# Mutations in a minibinder designed against a DUF6673 protein

The target is a DUF6673 domain-containing protein from Lachnospiraceae.

Target sequence: MKQIKVKILGVELESPLLNPEIAKHYEEGLLTVVKKSHQAQTCKSNSESIKMMCSSVIEFIDDVFGAGSAKRVLGDDTDLLTCLDAFEELSEIYEKQVNLLIEEKYEQVKKKAEIKDGN

Starting binder sequence: NRELLRRFKRVLEEYIEILEELIEELEEEPEDNSEEIERVETAIELAEEAIEAINANPEANMWDLIPYSLVVIYAGSIIRQTTGLLRYQRRAQ

Co-folded model of the target and the binder:
Amino acid sequence: MKQIKVKILGVELESPLLNPEIAKHYEEGLLTVVKKSHQAQTCKSNSESIKMMCSSVIEFIDDVFGAGSAKRVLGDDTDLLTCLDAFEELSEIYEKQVNLLIEEKYEQVKKKAEIKDGN
Amino acid sequence: NRELLRRFKRVLEEYIEILEELIEELEEEPEDNSEEIERVETAIELAEEAIEAINANPEANMWDLIPYSLVVIYAGSIIRQTTGLLRYQRRAQ
């Protein structure tokens, strides 16, 4: 599968983001983080609430980019604000980073079609 | 925080209008868009639930604001993904 490189919080990650199963993990992961943030409102302590939300972002990154990816982006010790920044960047990766690659491929195909009619 | 809650509500209301229009556009296309329609409907449901929560408890604390902000981010992502899908489908016609 073709690996696609993206940056999250300045860290380069790669994943086969145009593979259907990975794209499904991404879609499900976005929704799961939102649902976990709602569940975190019922935690007994701020520490538990922060842990639940951070864990959901860590799991999301690792599900899409592979084990150890969240540690590279967030470090060994992370915090809620860093995790929320990562989530926002993650929500934008297809629009801002992946679709540019698709558009570049499309332009290459168009150029080949124009050249073949040179006669 | 009350001003921030008003901003979240207004953004969510605008997003719901856009999402509802996107469902109509998806239904007009010849493709089977049922999975995308389900994702758009989920985003609407989350946005409506957030608005109801804001209305029911207008004295938000900082912890209440986090789920609302994530709903805004998620719904915005669904709008962008769906708009891209429609643009692709229309080019194929």

All structures and effects on binding described here come from computational prediction, and none from laboratory measurement.

## Trial 1: R to H at position 91

Mutating R to H at position 91, in the binder's third helix, is predicted to be harmless. The arginine lies against target Y106, whereas histidine makes no lasting contact, so this interaction appears dispensable. The starting sequence remains the working design.

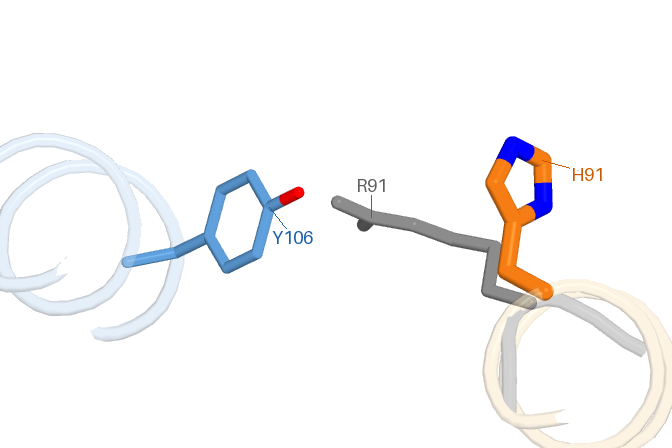
R to H at position 91 near target Y106, with the old side chain in gray, the new one in orange and target residues in blue. Only one of the repeated predictions is pictured each time, with dashes for its possible hydrogen bonds; the discussion ignores those that don't recur across predictions.

## Trial 2: D to S at position 64, L to I at position 70

These third-helix mutations together leave the ranking about level and are not kept. Serine gives up the hydrogen bond to target Q41. Isoleucine retains the leucine's packing on target L84 and F87 and adds V34 and S37. Binder L46 also meets target V34, while binder P67 loses target H38. Gains and losses may offset each other.

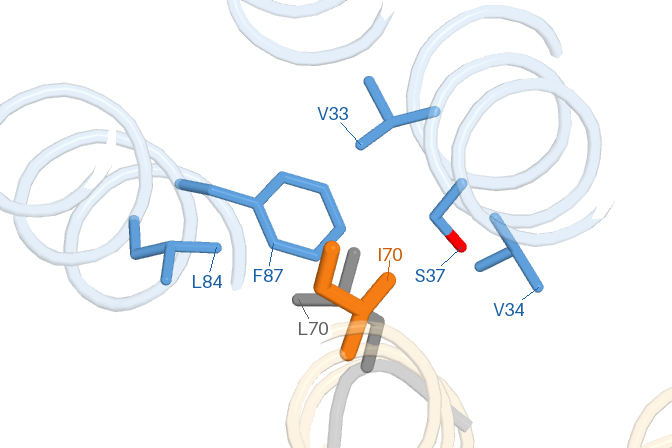
L to I at position 70, with target V33, V34, S37, L84 and F87.

## Trial 3: L to M at position 70

L to M at position 70 ranks lower, and leucine stays. Both side chains rest on target L84 and F87, so the contacts do not explain the drop. A branched side chain may fit this hydrophobic patch better than flexible methionine.

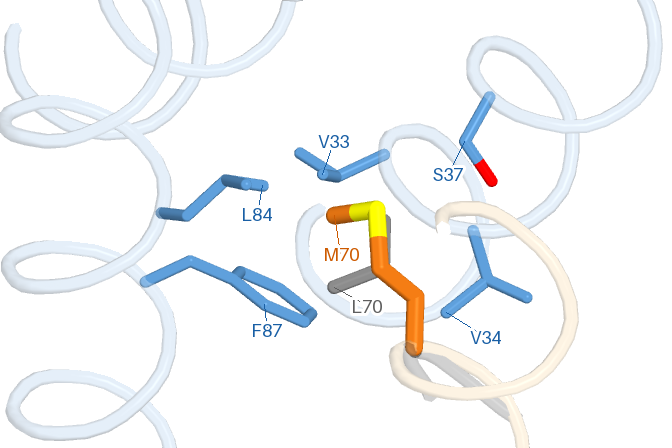
L to M at position 70, with target V33, V34, S37, L84 and F87.

## Trial 4: L to D at position 46, L to A at position 70

This pair is strongly disfavored by the calculation and is discarded. Binder L46, in the second helix, originally grazes target L31 and V34, and binder L70 sits on L84 and F87. The mutant cannot be placed reliably on the target. A charge beside nonpolar residues and a cavity left by alanine are both plausible causes, which this trial cannot separate.

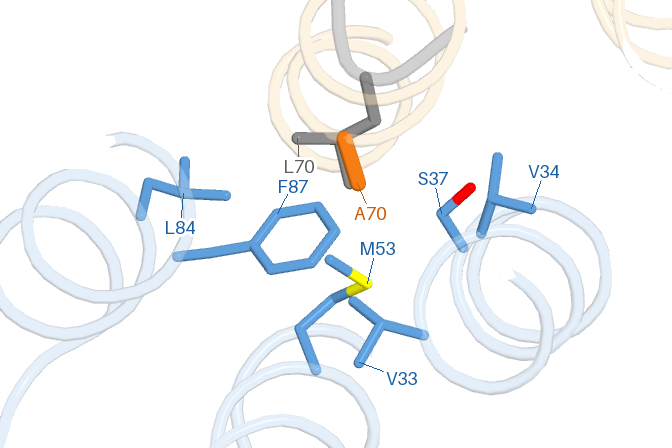
L to A at position 70, with target V33, V34, S37, M53, L84 and F87.

## Trial 5: R to Y at position 39

R to Y at position 39, in the second helix, is predicted to be harmful. Arginine packs against target E27 and forms a salt bridge with it. Tyrosine keeps the packing but offers a neutral hydrogen bond instead, which suggests that the positive charge matters. The working design keeps R39.

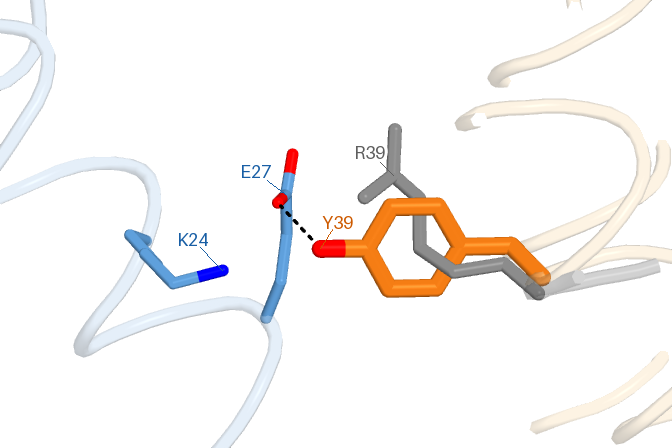
R to Y at position 39, with target K24 and E27.

## Trial 6: Y to I at position 88

The calculation favors Y to I at position 88, and the mutant becomes the working design. Neither side chain, here near the end of the third helix, touches the target consistently in this comparison, so the contacts leave the gain unexplained.

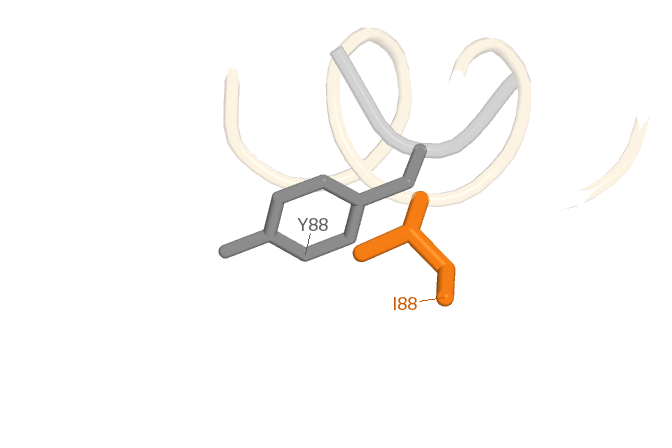
Y to I at position 88, with no target residue close enough to be drawn.

## Trial 7: S to K at position 69

S to K at position 69 is predicted to be helpful and joins I88 in the working design. Neither residue makes a persistent target contact. Lysine generally suits a helix better than serine and might stabilize the third helix, or it might be attracted to nearby target E88, but both ideas are conjecture.

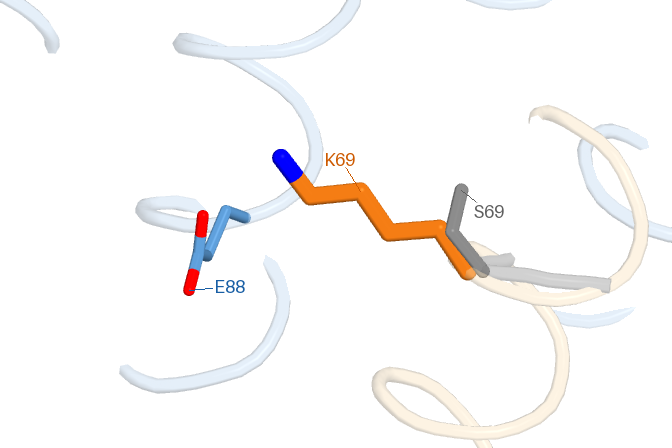
S to K at position 69, with target E88.

## Trial 8: A to V at position 50, P to Y at position 67

With both mutations the design ranks higher, and both are carried forward. Position 50, in the second helix, has no regular target contact before or after. Y67, in the third, covers target S37, H38 and Q41, as proline does. Nearby, binder W63 gains packing on target A40 and Q41 and trades packing on N46 for a hydrogen bond, while binder I66 loses target M53.

A larger ring, or a backbone freed of proline, may seat this end of the helix better. Valine could also contribute through the binder's fold, so neither mutation can take sole credit.

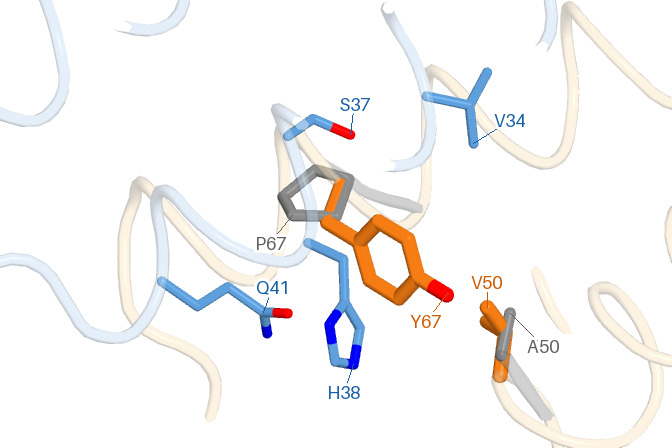
P to Y at position 67 and A to V at position 50, with target V34, S37, H38 and Q41.

## Trial 9: R to Q at position 80

R to Q at position 80, in the third helix, makes little difference to the ranking and is not adopted. Glutamine still lies against target E95 but cannot form the arginine's salt bridge. This charge pair seems to matter less than the one at binder position 39.

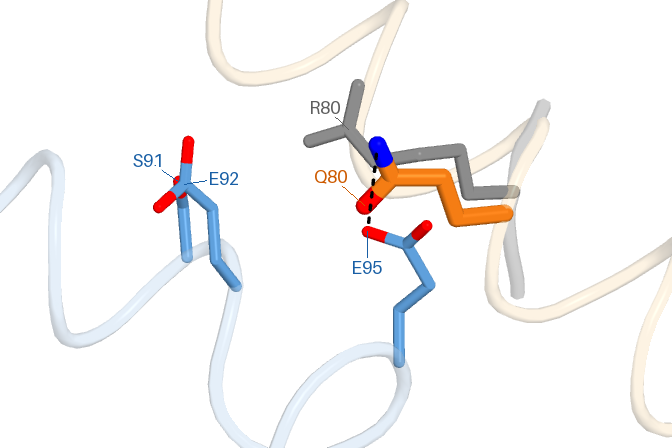
R to Q at position 80, with target S91, E92 and E95.

## Trial 10: W to F at position 63

W to F at position 63, early in the third helix, is predicted to be harmless. Both rings pack among target A40, Q41, S49, I50 and L80. Phenylalanine loses M53 and merely touches N46, to which tryptophan hydrogen bonds. A large nonpolar ring thus appears sufficient, although the working design retains W63.

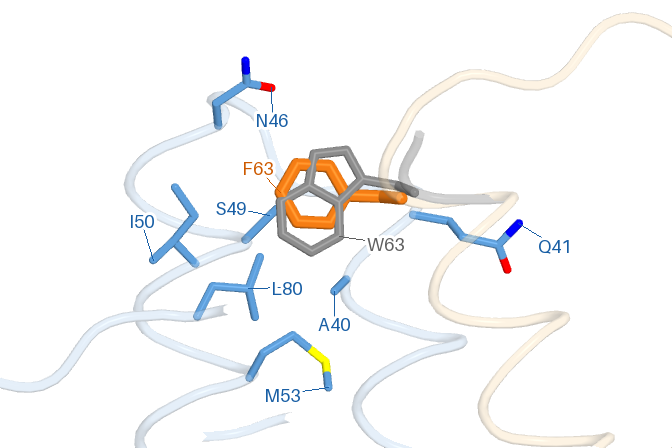
W to F at position 63, with target A40, Q41, N46, S49, I50, M53 and L80.

## Trial 11: R to L at position 91

The calculation is indifferent to R to L at position 91, and arginine stays. In the working design, R91 forms a salt bridge with target E103 as well as packing on Y106. Leucine maintains neither, again suggesting that this end of the helix contributes little through position 91.

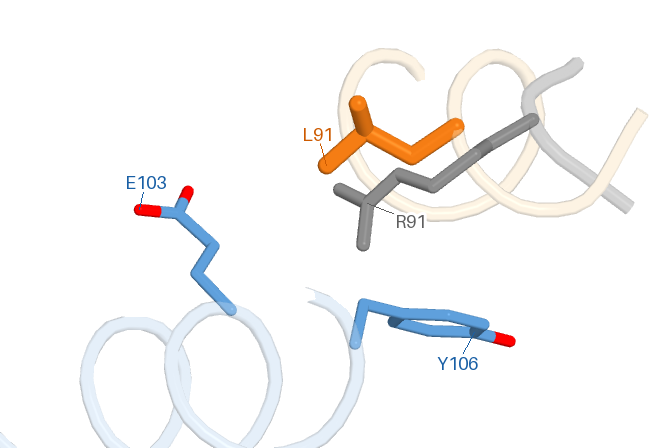
R to L at position 91, with target E103 and Y106.

## Trial 12: W to H at position 63, Y to M at position 74

The double mutant ranks lower and is set aside. Histidine touches target Q41 and hydrogen bonds to N46 and S49, but loses the tryptophan's packing on A40, S49, I50, M53 and L80. Methionine, further along the third helix, preserves the tyrosine's contacts with target L30, L31 and V34, and binder Y67 gains V34.

Polar bonds may be a poor exchange for hydrophobic burial at position 63, but a cost from losing the ring at position 74 cannot be excluded.

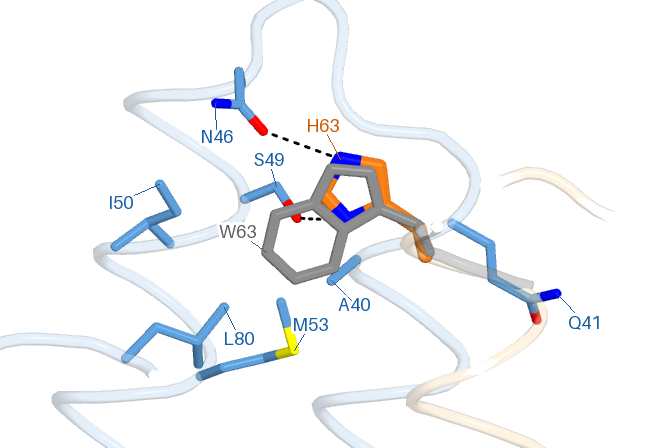
W to H at position 63, with target A40, Q41, N46, S49, I50, M53 and L80.

## Trial 13: T to M at position 42

T to M at position 42, in the second helix, has a neutral predicted effect and is not kept. Both residues pack on target L31, and the longer side chain finds no additional partner.

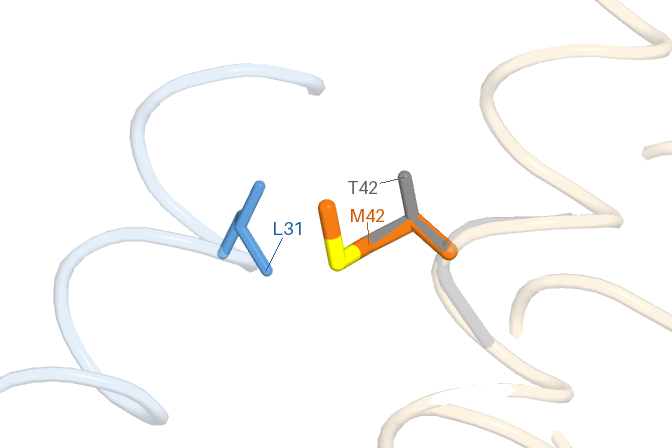
T to M at position 42, with target L31.

## Trial 14: D to H at position 64, R to A at position 91

This combination ranks about the same as the working design, which is unchanged. Histidine leans on target Q41 instead of hydrogen bonding to it. Alanine still touches target Y106 but lacks the salt bridge to E103. Neither polar interaction appears essential.

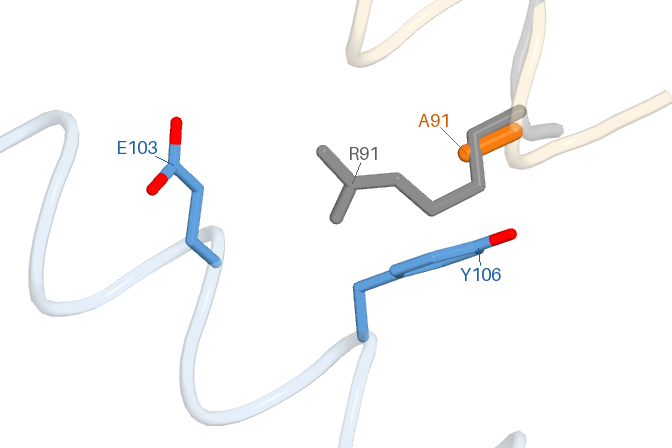
R to A at position 91, with target E103 and Y106.

## Trial 15: V to A at position 11

V to A at position 11 is predicted to be harmless, and is not carried forward. Neither side chain at this first-helix position engages the target, and the modelled fold apparently accommodates the smaller one.

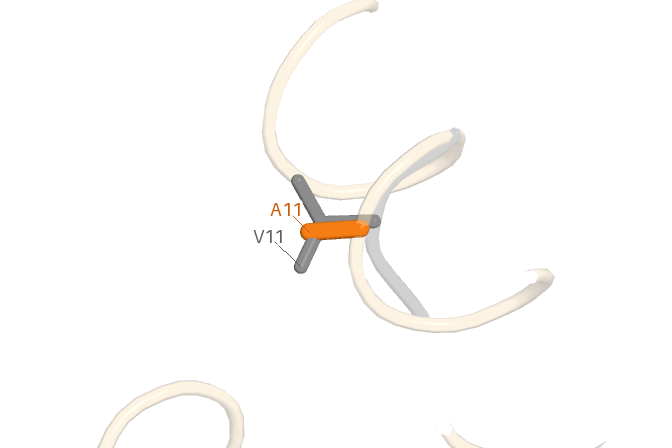
V to A at position 11, with no target residue near enough to be shown.

## Trial 16: D to T at position 64

The ranking hardly moves with D to T at position 64, so aspartate remains. Threonine preserves the hydrogen bond to target Q41, while binder W63 loses touch with target M53. A negative charge seems unnecessary here, consistent with the earlier serine and histidine variants.

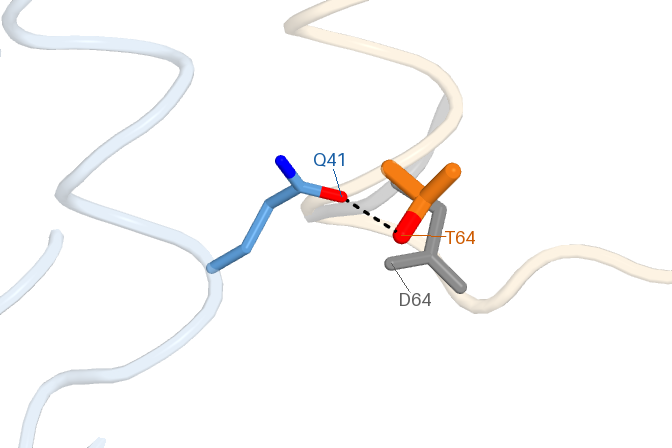
D to T at position 64, with target Q41.

## Trial 17: T to I at position 83, R to L at position 91

Together these third-helix mutations are neither favored nor disfavored, and neither is retained. Position 83 has no stable target contact with either residue. Leucine packs on target Y106 this time, and the loss of the salt bridge to E103 again has no evident cost.

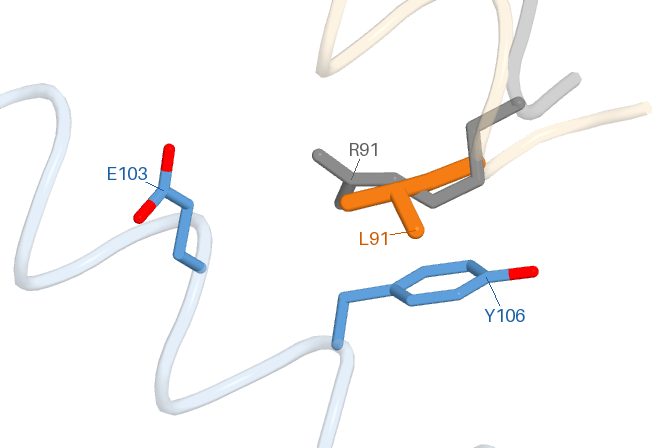
R to L at position 91, with target E103 and Y106.

## Trial 18: I to S at position 66

I to S at position 66, in the third helix, is predicted to be harmless and is not adopted. Isoleucine packs on target L84, which serine only brushes, and binder W63 loses target M53. The larger neighbors may supply enough hydrophobic contact without it.

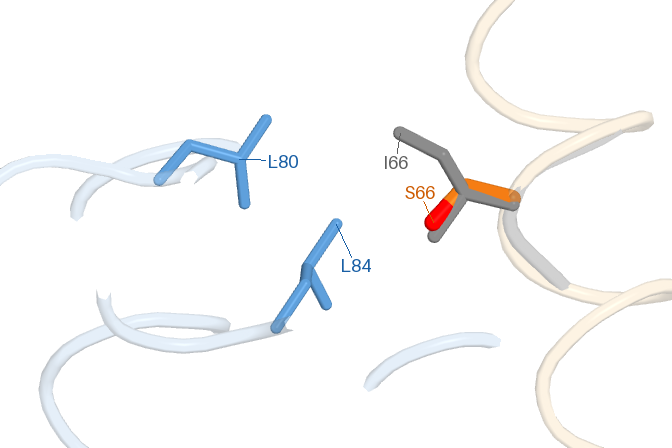
I to S at position 66, with target L80 and L84.

## Trial 19: I to M at position 66

I to M at position 66 ranks level with the working design, so isoleucine stays. Methionine keeps target L84 and reaches S37 and M53. Meanwhile, binder W63 loses target A40 and M53 and gains packing on N46, so contact may simply be redistributed between neighbors.

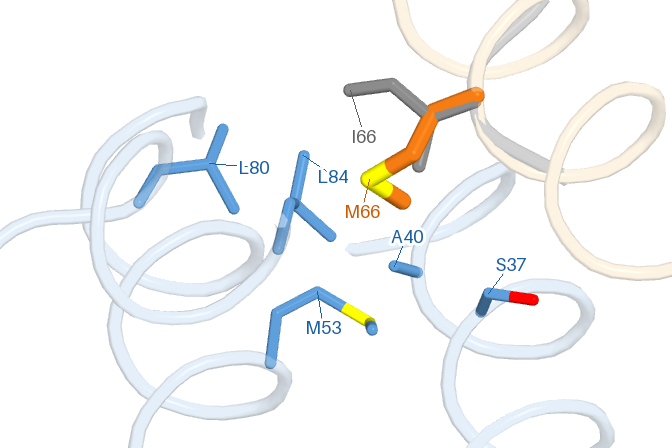
I to M at position 66, with target S37, A40, M53, L80 and L84.

## The final design

The best design carries A to V at position 50, P to Y at position 67, S to K at position 69 and Y to I at position 88. It ranks far higher than the start, and its interface is predicted with confidence. In this model, binder I88 packs on target I102, a contact not evident when the mutation is introduced.

Final binder sequence: NRELLRRFKRVLEEYIEILEELIEELEEEPEDNSEEIERVETAIELAEEVIEAINANPEANMWDLIYYKLVVIYAGSIIRQTTGLLRIQRRAQ

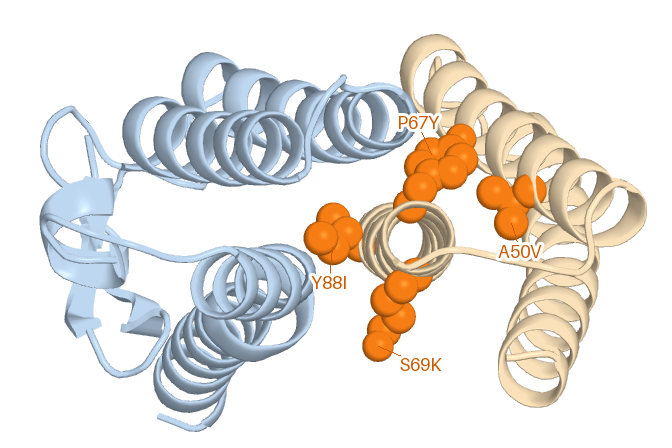
The whole final complex, with the target in pale blue, the binder in pale orange and side chains that differ from the start as orange spheres.

## What the target wants from a binder

The predictions favor a helix that lays large nonpolar side chains along the target's helices. Binder position 63 suits W or F beside target I50 and L80, and position 70 suits L, or probably I, against L84 and F87. Binder Y67 covers target S37, H38 and Q41, Y74 covers L30, L31 and V34, and the untested I73 covers F87 and E88.

The calculation also prefers arginine at binder position 39, opposite target E27. It favors K69, I88 and the V50 and Y67 pair, for reasons that remain uncertain. Binder positions 42, 64, 66, 80 and 91 tolerate the substitutions tried despite touching the target.

The predictions argue against M at position 70, Y at position 39, H63 combined with M74, and above all D46 combined with A70.